Minibinder variants against a Spongiibacter tropicus integrase

The target is a site-specific integrase from Spongiibacter tropicus, possibly a single domain of it. The site is a mostly helical surface with adjoining loops, where nonpolar and aromatic side chains mix with polar and positively charged ones.

Target sequence: MLVRRYSLRTVKSYSYWIKSFILFHGKVHPTELGGAKGEAFLSCLAGECRVSAATQAIVLNALAFLYNQYLEQPLESIGQFRRAQPQRKLPPK

Starting minibinder, 91 residues: DDDDDEELIFLVIKILFLLYEIVPIIKKLMKEKSKDEDIIKKIEEYIKEAKELIKKISDELLEILLELVEDFADDKKLIKILKKILEKKLN

Co-folded model of the target and the binder:
């Protein structure tokens, strides 16, 4: 009996990123998407969307939840993707 | 219990996957010019389990689900049908 606590903020964040992942791959069902497709999404977020490292970590956690907890198809192969910079700093000038 | 739990996230994800599964079916029924009533009944049969869970959700979570429907379904008529089904949680 495991009690897990998720705030509504976490629910909103995970659902947004899981939806975004599905849309990114053309609405292909996630059971047909493997770790490589997860890596592609995470890499795109770092490169094209330039999300923060904290945001990318949230997305990784959302995907891990989707596959490990909901689908019960663990993605042990997610480990090679473009990392977001730890904190994106814009020089003042 | 104030805190969200795994059941709420499962509900949202289940609805996303139900949308994924039924959108092609409904688009086919719309091309065959099936009655809107028949289309709605087919959707409700397909998501019966999720619909019962939706009756117990908060207005804030319903808002999240409605936003997901708008982004995911990508068809104005289909979005309208799906929203009608989700909003029936109180009716």
């Amino acid at each position: 009996m495991l009690v897990r606590r998720y705030s509504l903020r976490t629910v909103k964040s995970y659902s947004y990123w899981i939806k975004s992942f599905i849309l990114f791959h053309g609405k292909v069902h996630p059971t047909e998407l493997g770790g490589a497709k997860g890596e592609a999404f995470l890499s795109c977020l770092a490169g094209e969307c330039r999300v923060s490292a904290a945001t990318q970590a949230i997305v990784l956690n959302a995907l891990a939840f989707l596959y490990n907890q909901y689908l019960e198809q663990p993605l042990e192969s997610i480990g090679q993707f473009r990392r977001a910079q730890p904190q994106r700093k814009l020089p003042p000038k | 219990d104030d805190d969200d739990d795994e059941e709420l996230i499962f509900l949202v994800i289940k609805i996303l996957f139900l949308l994924y599964e039924i959108v092609p079916i409904i688009k086919k029924l719309m091309k065959e010019k099936s009655k809107d009533e028949d289309i709605i009944k087919k959707i409700e049969e397909y998501i019966k389990e999720a619909k019962e869970l939706i009756k117990k959700i908060s207005d804030e979570l319903l808002e999240i689900l409605l936003e997901l429907v708008e982004d995911f379904a990508d068809d104005k008529k289909l979005i309208k049908i799906l929203k009608k089904i989700l909003e029936k949680k109180l009716n």

All structures and binding effects described here are computed by a predictive model, and none is measured in a laboratory. Each variant changes the parent, meaning the best binder so far. The first parent is the starting design, which has no reliable placement on the target.

L68T+F72Q, both in binder helix 3, gives weaker predicted binding. Two nonpolar side chains become smaller and polar, which may remove surface useful for docking. Neither design has a dependable pose, so no particular contact can be blamed.

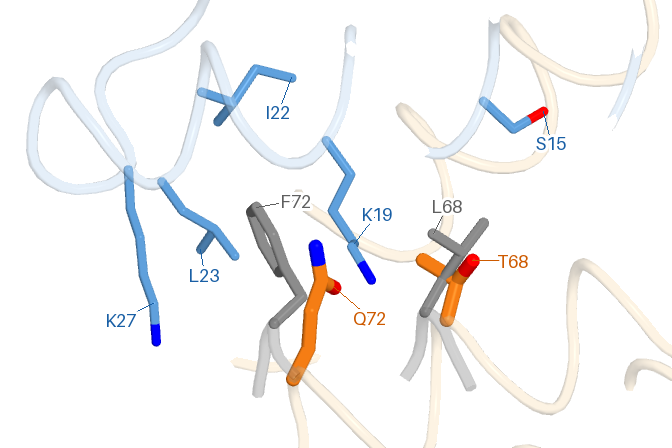
L68T+F72Q near target S15, K19, I22, L23 and K27, with old side chains in gray, new ones in orange and target residues in blue. In every panel, a dashed line is a polar contact in that particular model; the text goes by what most predictions agree on, which may be fewer bonds.

With E21R+D71L, predicted binding is also weaker. One change reverses a charge in helix 1, and the other replaces an acid in helix 3 with leucine. A less negative binder might suit this lysine-bearing site less well, but there is no trustworthy complex to support that reading.

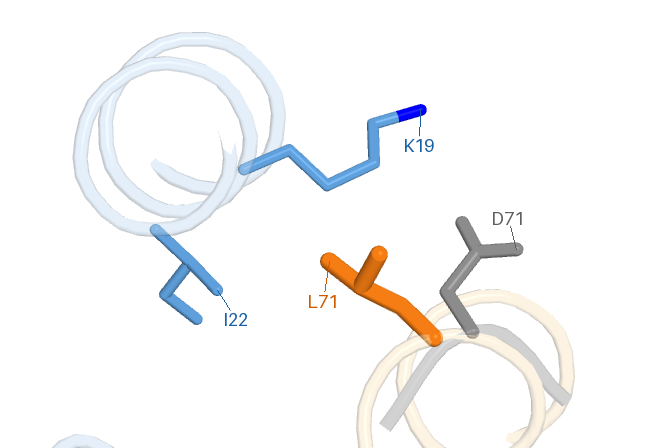
D71L near target K19 and I22, with the two binders superposed.

K14F, in helix 1, is expected to make a weaker binder. An aromatic ring replaces a flexible, charged side chain, yet the added nonpolar surface brings no settled pose, and the cause stays open.

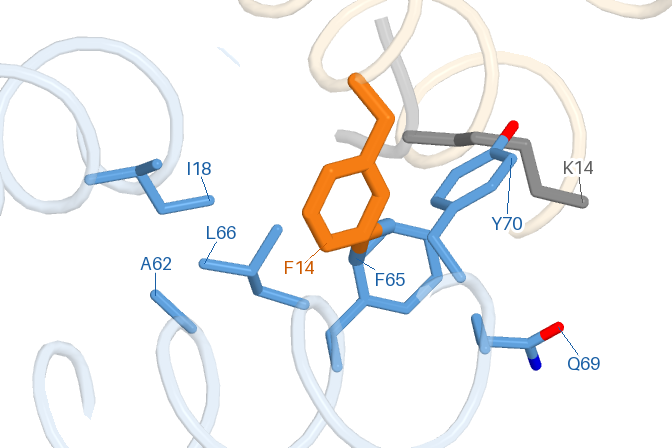
K14F with target I18, F65, L66, Q69 and Y70.

D74L changes a binder loop, and predicted binding is weaker. Aspartate often suits exposed turns better than leucine does, which is one possible reason. Placement remains too uncertain to offer another.

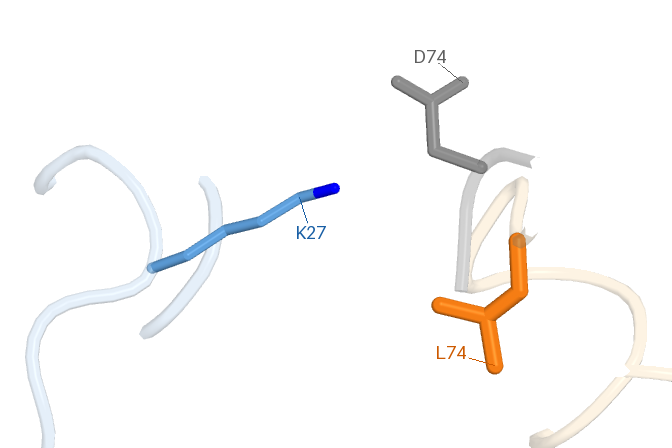
D74L beside target K27.

F17Q+E60Q puts glutamine into helices 1 and 3 and weakens predicted binding. An aromatic ring and a negative charge go together, again without a reliable pose, so their effects cannot be separated. The starting design is still the parent.

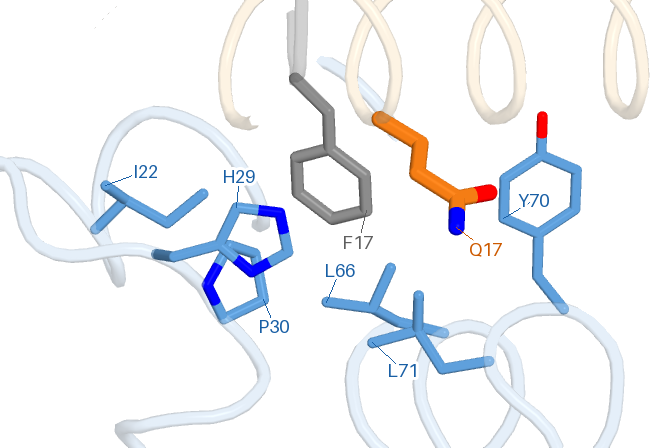
F17Q with target I22, H29, P30, L66 and Y70.

L61I, in helix 3, gives stronger predicted binding and becomes the parent. The binder now has a well-defined pose, with I61 resting against target L8 and V11. Isoleucine is the same size as leucine but branches closer to the backbone, so the gain plausibly comes from a better shape for this small nonpolar patch.

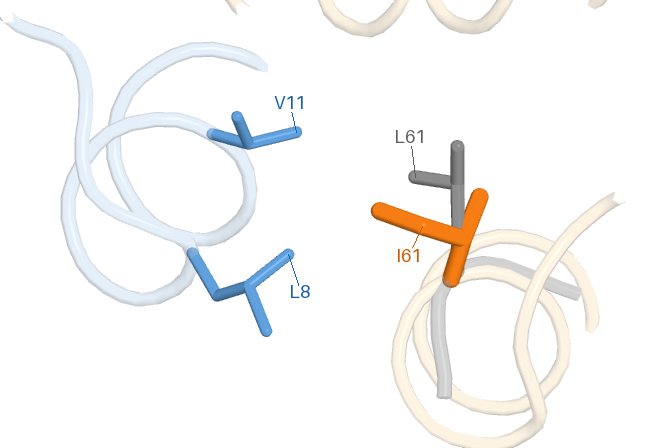
L61I beside target L8 and V11.

One helical turn along, I64F is expected to make a stronger binder, and it is kept. I64 touches target V11 and K12, whereas F64 lies against K12 alone, whose long hydrocarbon stem can support a ring. Helix 1 adjusts too: binder I9 gains target T10, binder V12 gains target V11, and binder L16 moves from target I22 to S15. The benefit may therefore owe as much to reseating the binder as to the ring itself.

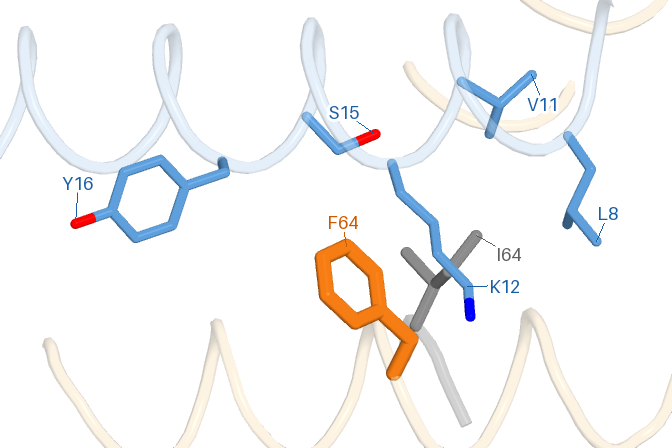
I64F with target L8, V11, K12, S15 and Y16.

For I9L+D71E, predicted binding is stronger, and both changes carry forward. In helix 1, L9 retains target V11, Y14 and F65 and trades T10 for Y6. In helix 3, E71 keeps the salt bridge to target K19 but not the packing that D71 has with it. Binder E6 and I13 gain contact with target Y6 and S15, respectively, while binder D5 loses a hydrogen bond to target S7 and binder L8 leaves target V11. Leucine may fit the aromatic cluster better, though neither change is tested alone.

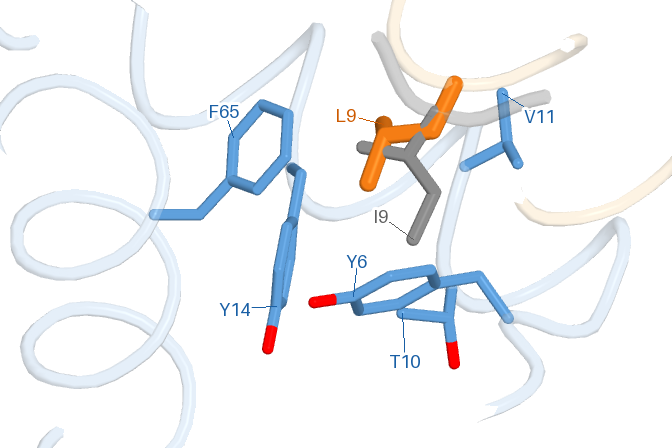
I9L among target Y6, T10, V11, Y14 and F65.

L65D+F72N, both in helix 3, makes predicted binding much weaker, and the pose becomes uncertain. In the parent, L65 only grazes target S15, while F72 lies against target L23 and K27 and has a backbone hydrogen bond with the latter. Asparagine probably cannot replace the ring's packing, and a charge at position 65 could disturb the binder's own fold. Either or both may be responsible.

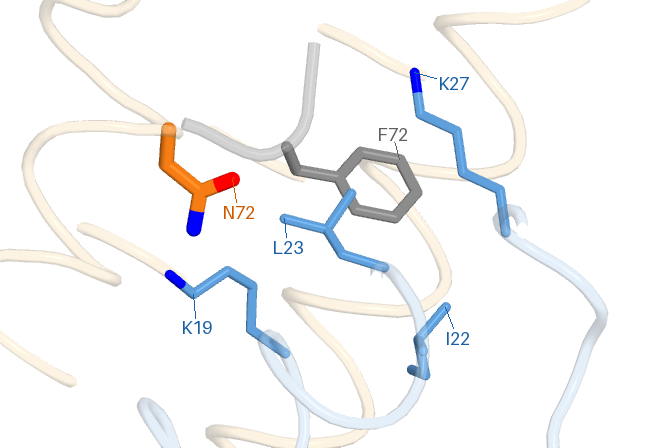
F72N near target K19, I22, L23 and K27, with the two binders superposed.

F64Y leaves predicted binding essentially unchanged, so the parent keeps F64. Tyrosine preserves the contact with target K12 and adds a hydrogen bond to its backbone. That bond may only repay the cost of taking the hydroxyl out of water.

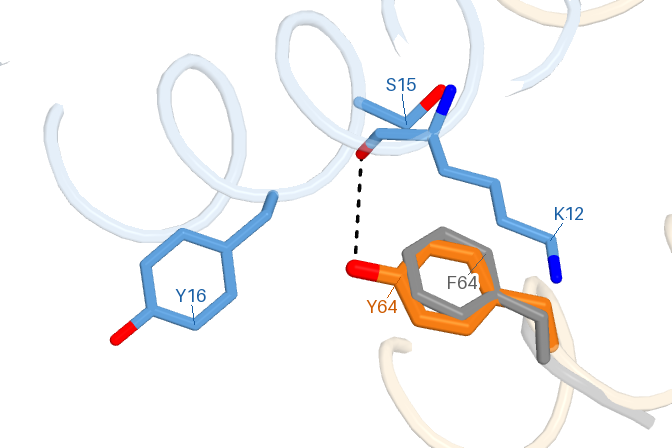
F64Y beside target K12, S15 and Y16.

V12Q+Y20D, both in helix 1, is expected to be a much weaker binder. The parent's V12 touches target V11, and its Y20 rests on target I22 while hydrogen bonding to the backbone of target K27. The variant can no longer be placed reliably. Presenting polar groups to two nonpolar residues is a likely cause, but each change's share is unknown.

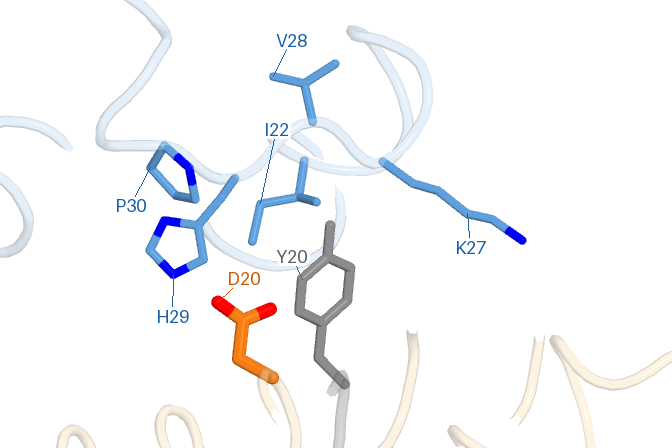
Y20D near target I22, K27, H29 and P30, with the two binders superposed.

Y20F strengthens predicted binding and joins the parent. Removing the hydroxyl gives up the hydrogen bond to target K27, but the ring stays on target I22 and now also meets K19. This suggests that nonpolar packing matters more here than that bond does.

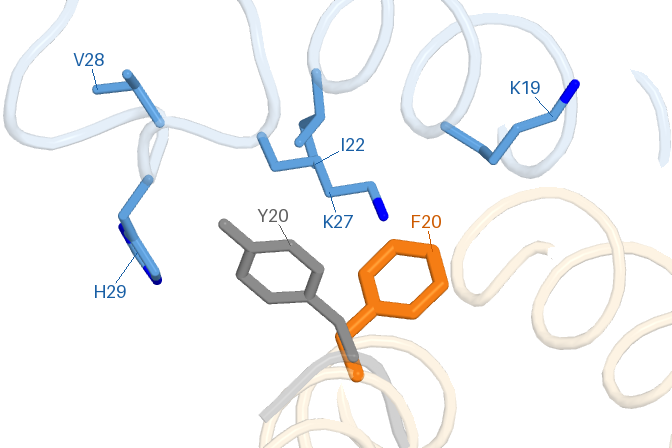
Y20F with target K19, I22, K27, V28 and H29.

With L16A, in helix 1, predicted binding is weaker. Leucine reaches target S15, whereas alanine holds no consistent contact. Binder F72 picks up target K19, apparently too little to compensate. Position 16 seems to need enough length to span the gap between the helices, and L16 stays.

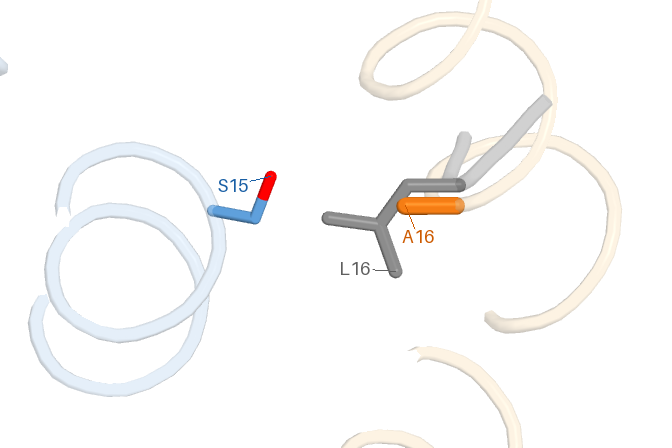
L16A opposite target S15.

F17H, at the next position, is expected to bind much more weakly. F17 sits in a largely nonpolar pocket formed by target I18, I22, P30, L66 and Y70. Histidine leaves all of these to touch and hydrogen bond with target H29. Binder E21 also gains a hydrogen bond to that residue, and binder E60 loses its packing against target K12. The new polar contacts appear to be a poor exchange for a filled pocket.

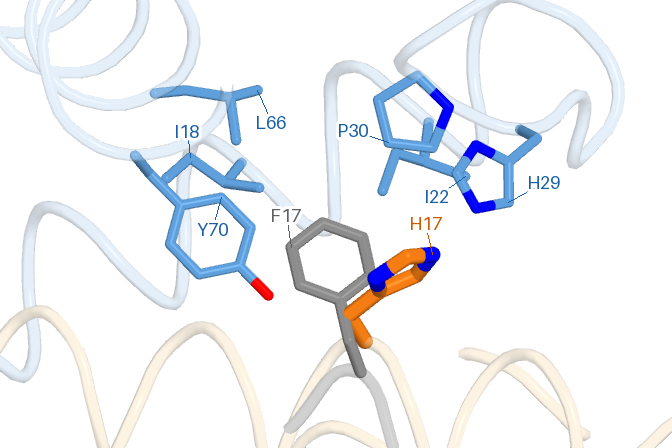
F17H among target I18, I22, H29, P30, L66 and Y70.

F10A, earlier in helix 1, likewise gives much weaker predicted binding. The ring covers target F65, Q69 and Y70, and alanine keeps only Y70. Other contacts shift: binder I13 and L68 lose target S15, binder F17 trades target I18 for H29, and binder E60 and F72 gain target L8 and K19, respectively. F10 probably both buries this aromatic patch and steadies the rest of the interface.

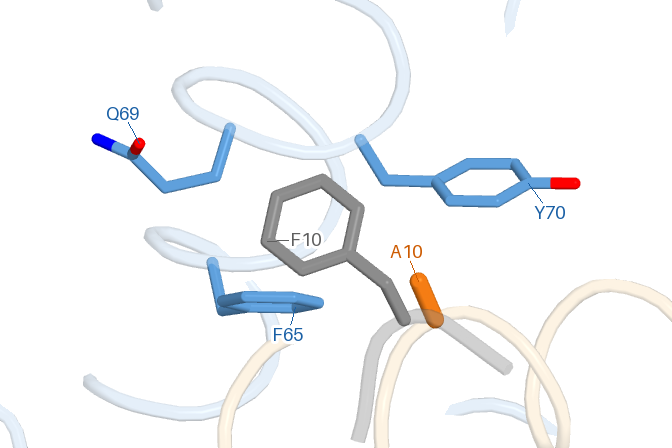
F10A beside target F65, Q69 and Y70.

L9W is expected to be a much weaker binder. Leucine fits among target Y6, V11, Y14 and F65, but with tryptophan no dependable pose remains. The simplest inference is that the rigid double ring is too large for the space.

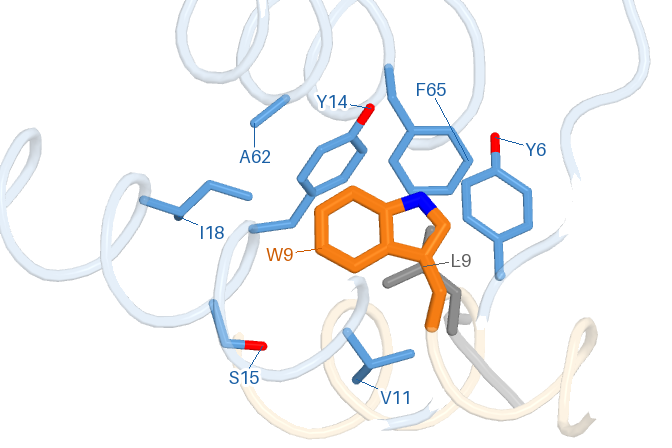
L9W with target Y6, V11, Y14, I18 and F65.

At the same position, L9E weakens predicted binding, and the parent retains leucine. Glutamate still touches target Y6, V11 and F65 but loses Y14. Its slim stem may imitate some of leucine's packing, while its charge is poorly suited to these surroundings.

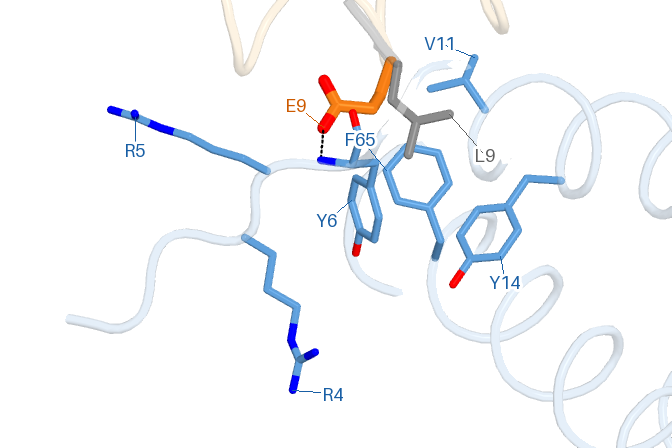
L9E with target R5, Y6, V11, Y14 and F65.

D2N+P24L, both in helix 1, gives stronger predicted binding and is kept. Neither position has a lasting target contact before or after, so contacts do not explain the gain. Replacing proline could regularize the helix, and asparagine could ease repulsion within the acidic N-terminus, but neither idea is tested separately.

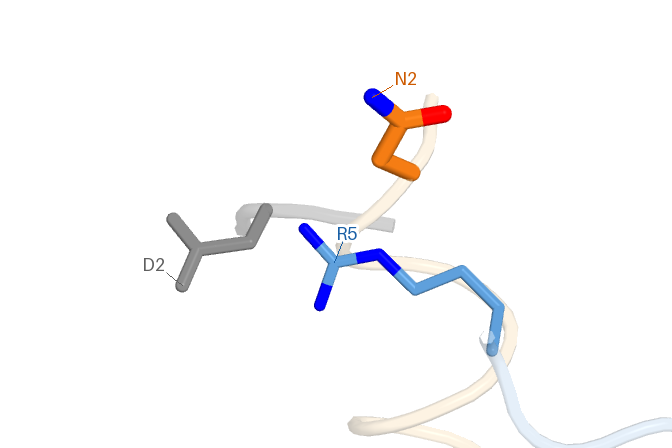
D2N near target R5, with the two binders superposed.

This last variant is the best overall. It carries D2N+I9L+Y20F+P24L+L61I+I64F+D71E, its modelled interface is well defined, and its predicted binding is much stronger than that of the starting design.

Final sequence: DNDDDEELLFLVIKILFLLFEIVLIIKKLMKEKSKDEDIIKKIEEYIKEAKELIKKISDEILEFLLELVEEFADDKKLIKILKKILEKKLN

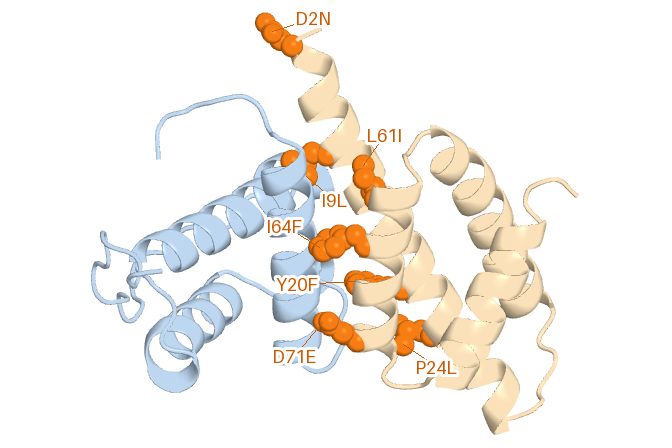
The final complex, with the target in pale blue, the binder in pale orange and side chains that differ from the start as orange spheres.

The predictions favor a binder that presents a broad nonpolar face from helices 1 and 3. On helix 1, the clearest anchors are F10, against target F65, Q69 and Y70, and F17, against target I22, P30, L66 and Y70. Position 9 suits a medium aliphatic side chain such as leucine among target Y6, V11, Y14 and F65. Position 16 benefits from leucine's reach to target S15, and position 20 does better with phenylalanine than tyrosine beside target K19 and I22. Binder V12 and I13 fill out this face.

On helix 3, the predictions favor isoleucine at 61 near target L8 and either phenylalanine or tyrosine at 64 against target K12. Binder L68 covers target S15, Y16 and K19, and binder F72 meets target L23 and K27, although both are tested only in paired changes. Acidic binder residues E6, E60 and E71 form modelled salt bridges with target R5, K12 and K19, respectively. Binder K27 remains close to target K27, a pairing of like charges whose cost is untested.

The predictions argue against shrinking positions 10 and 16 to alanine, crowding position 9 with tryptophan, and putting polar or charged groups in place of the nonpolar contacts. Extra hydrophobicity is no general remedy, as K14F and D74L show in the starting design. Added hydrogen bonds do not reliably strengthen predicted binding either: this site appears to respond best to nonpolar side chains whose size and shape fit its surface.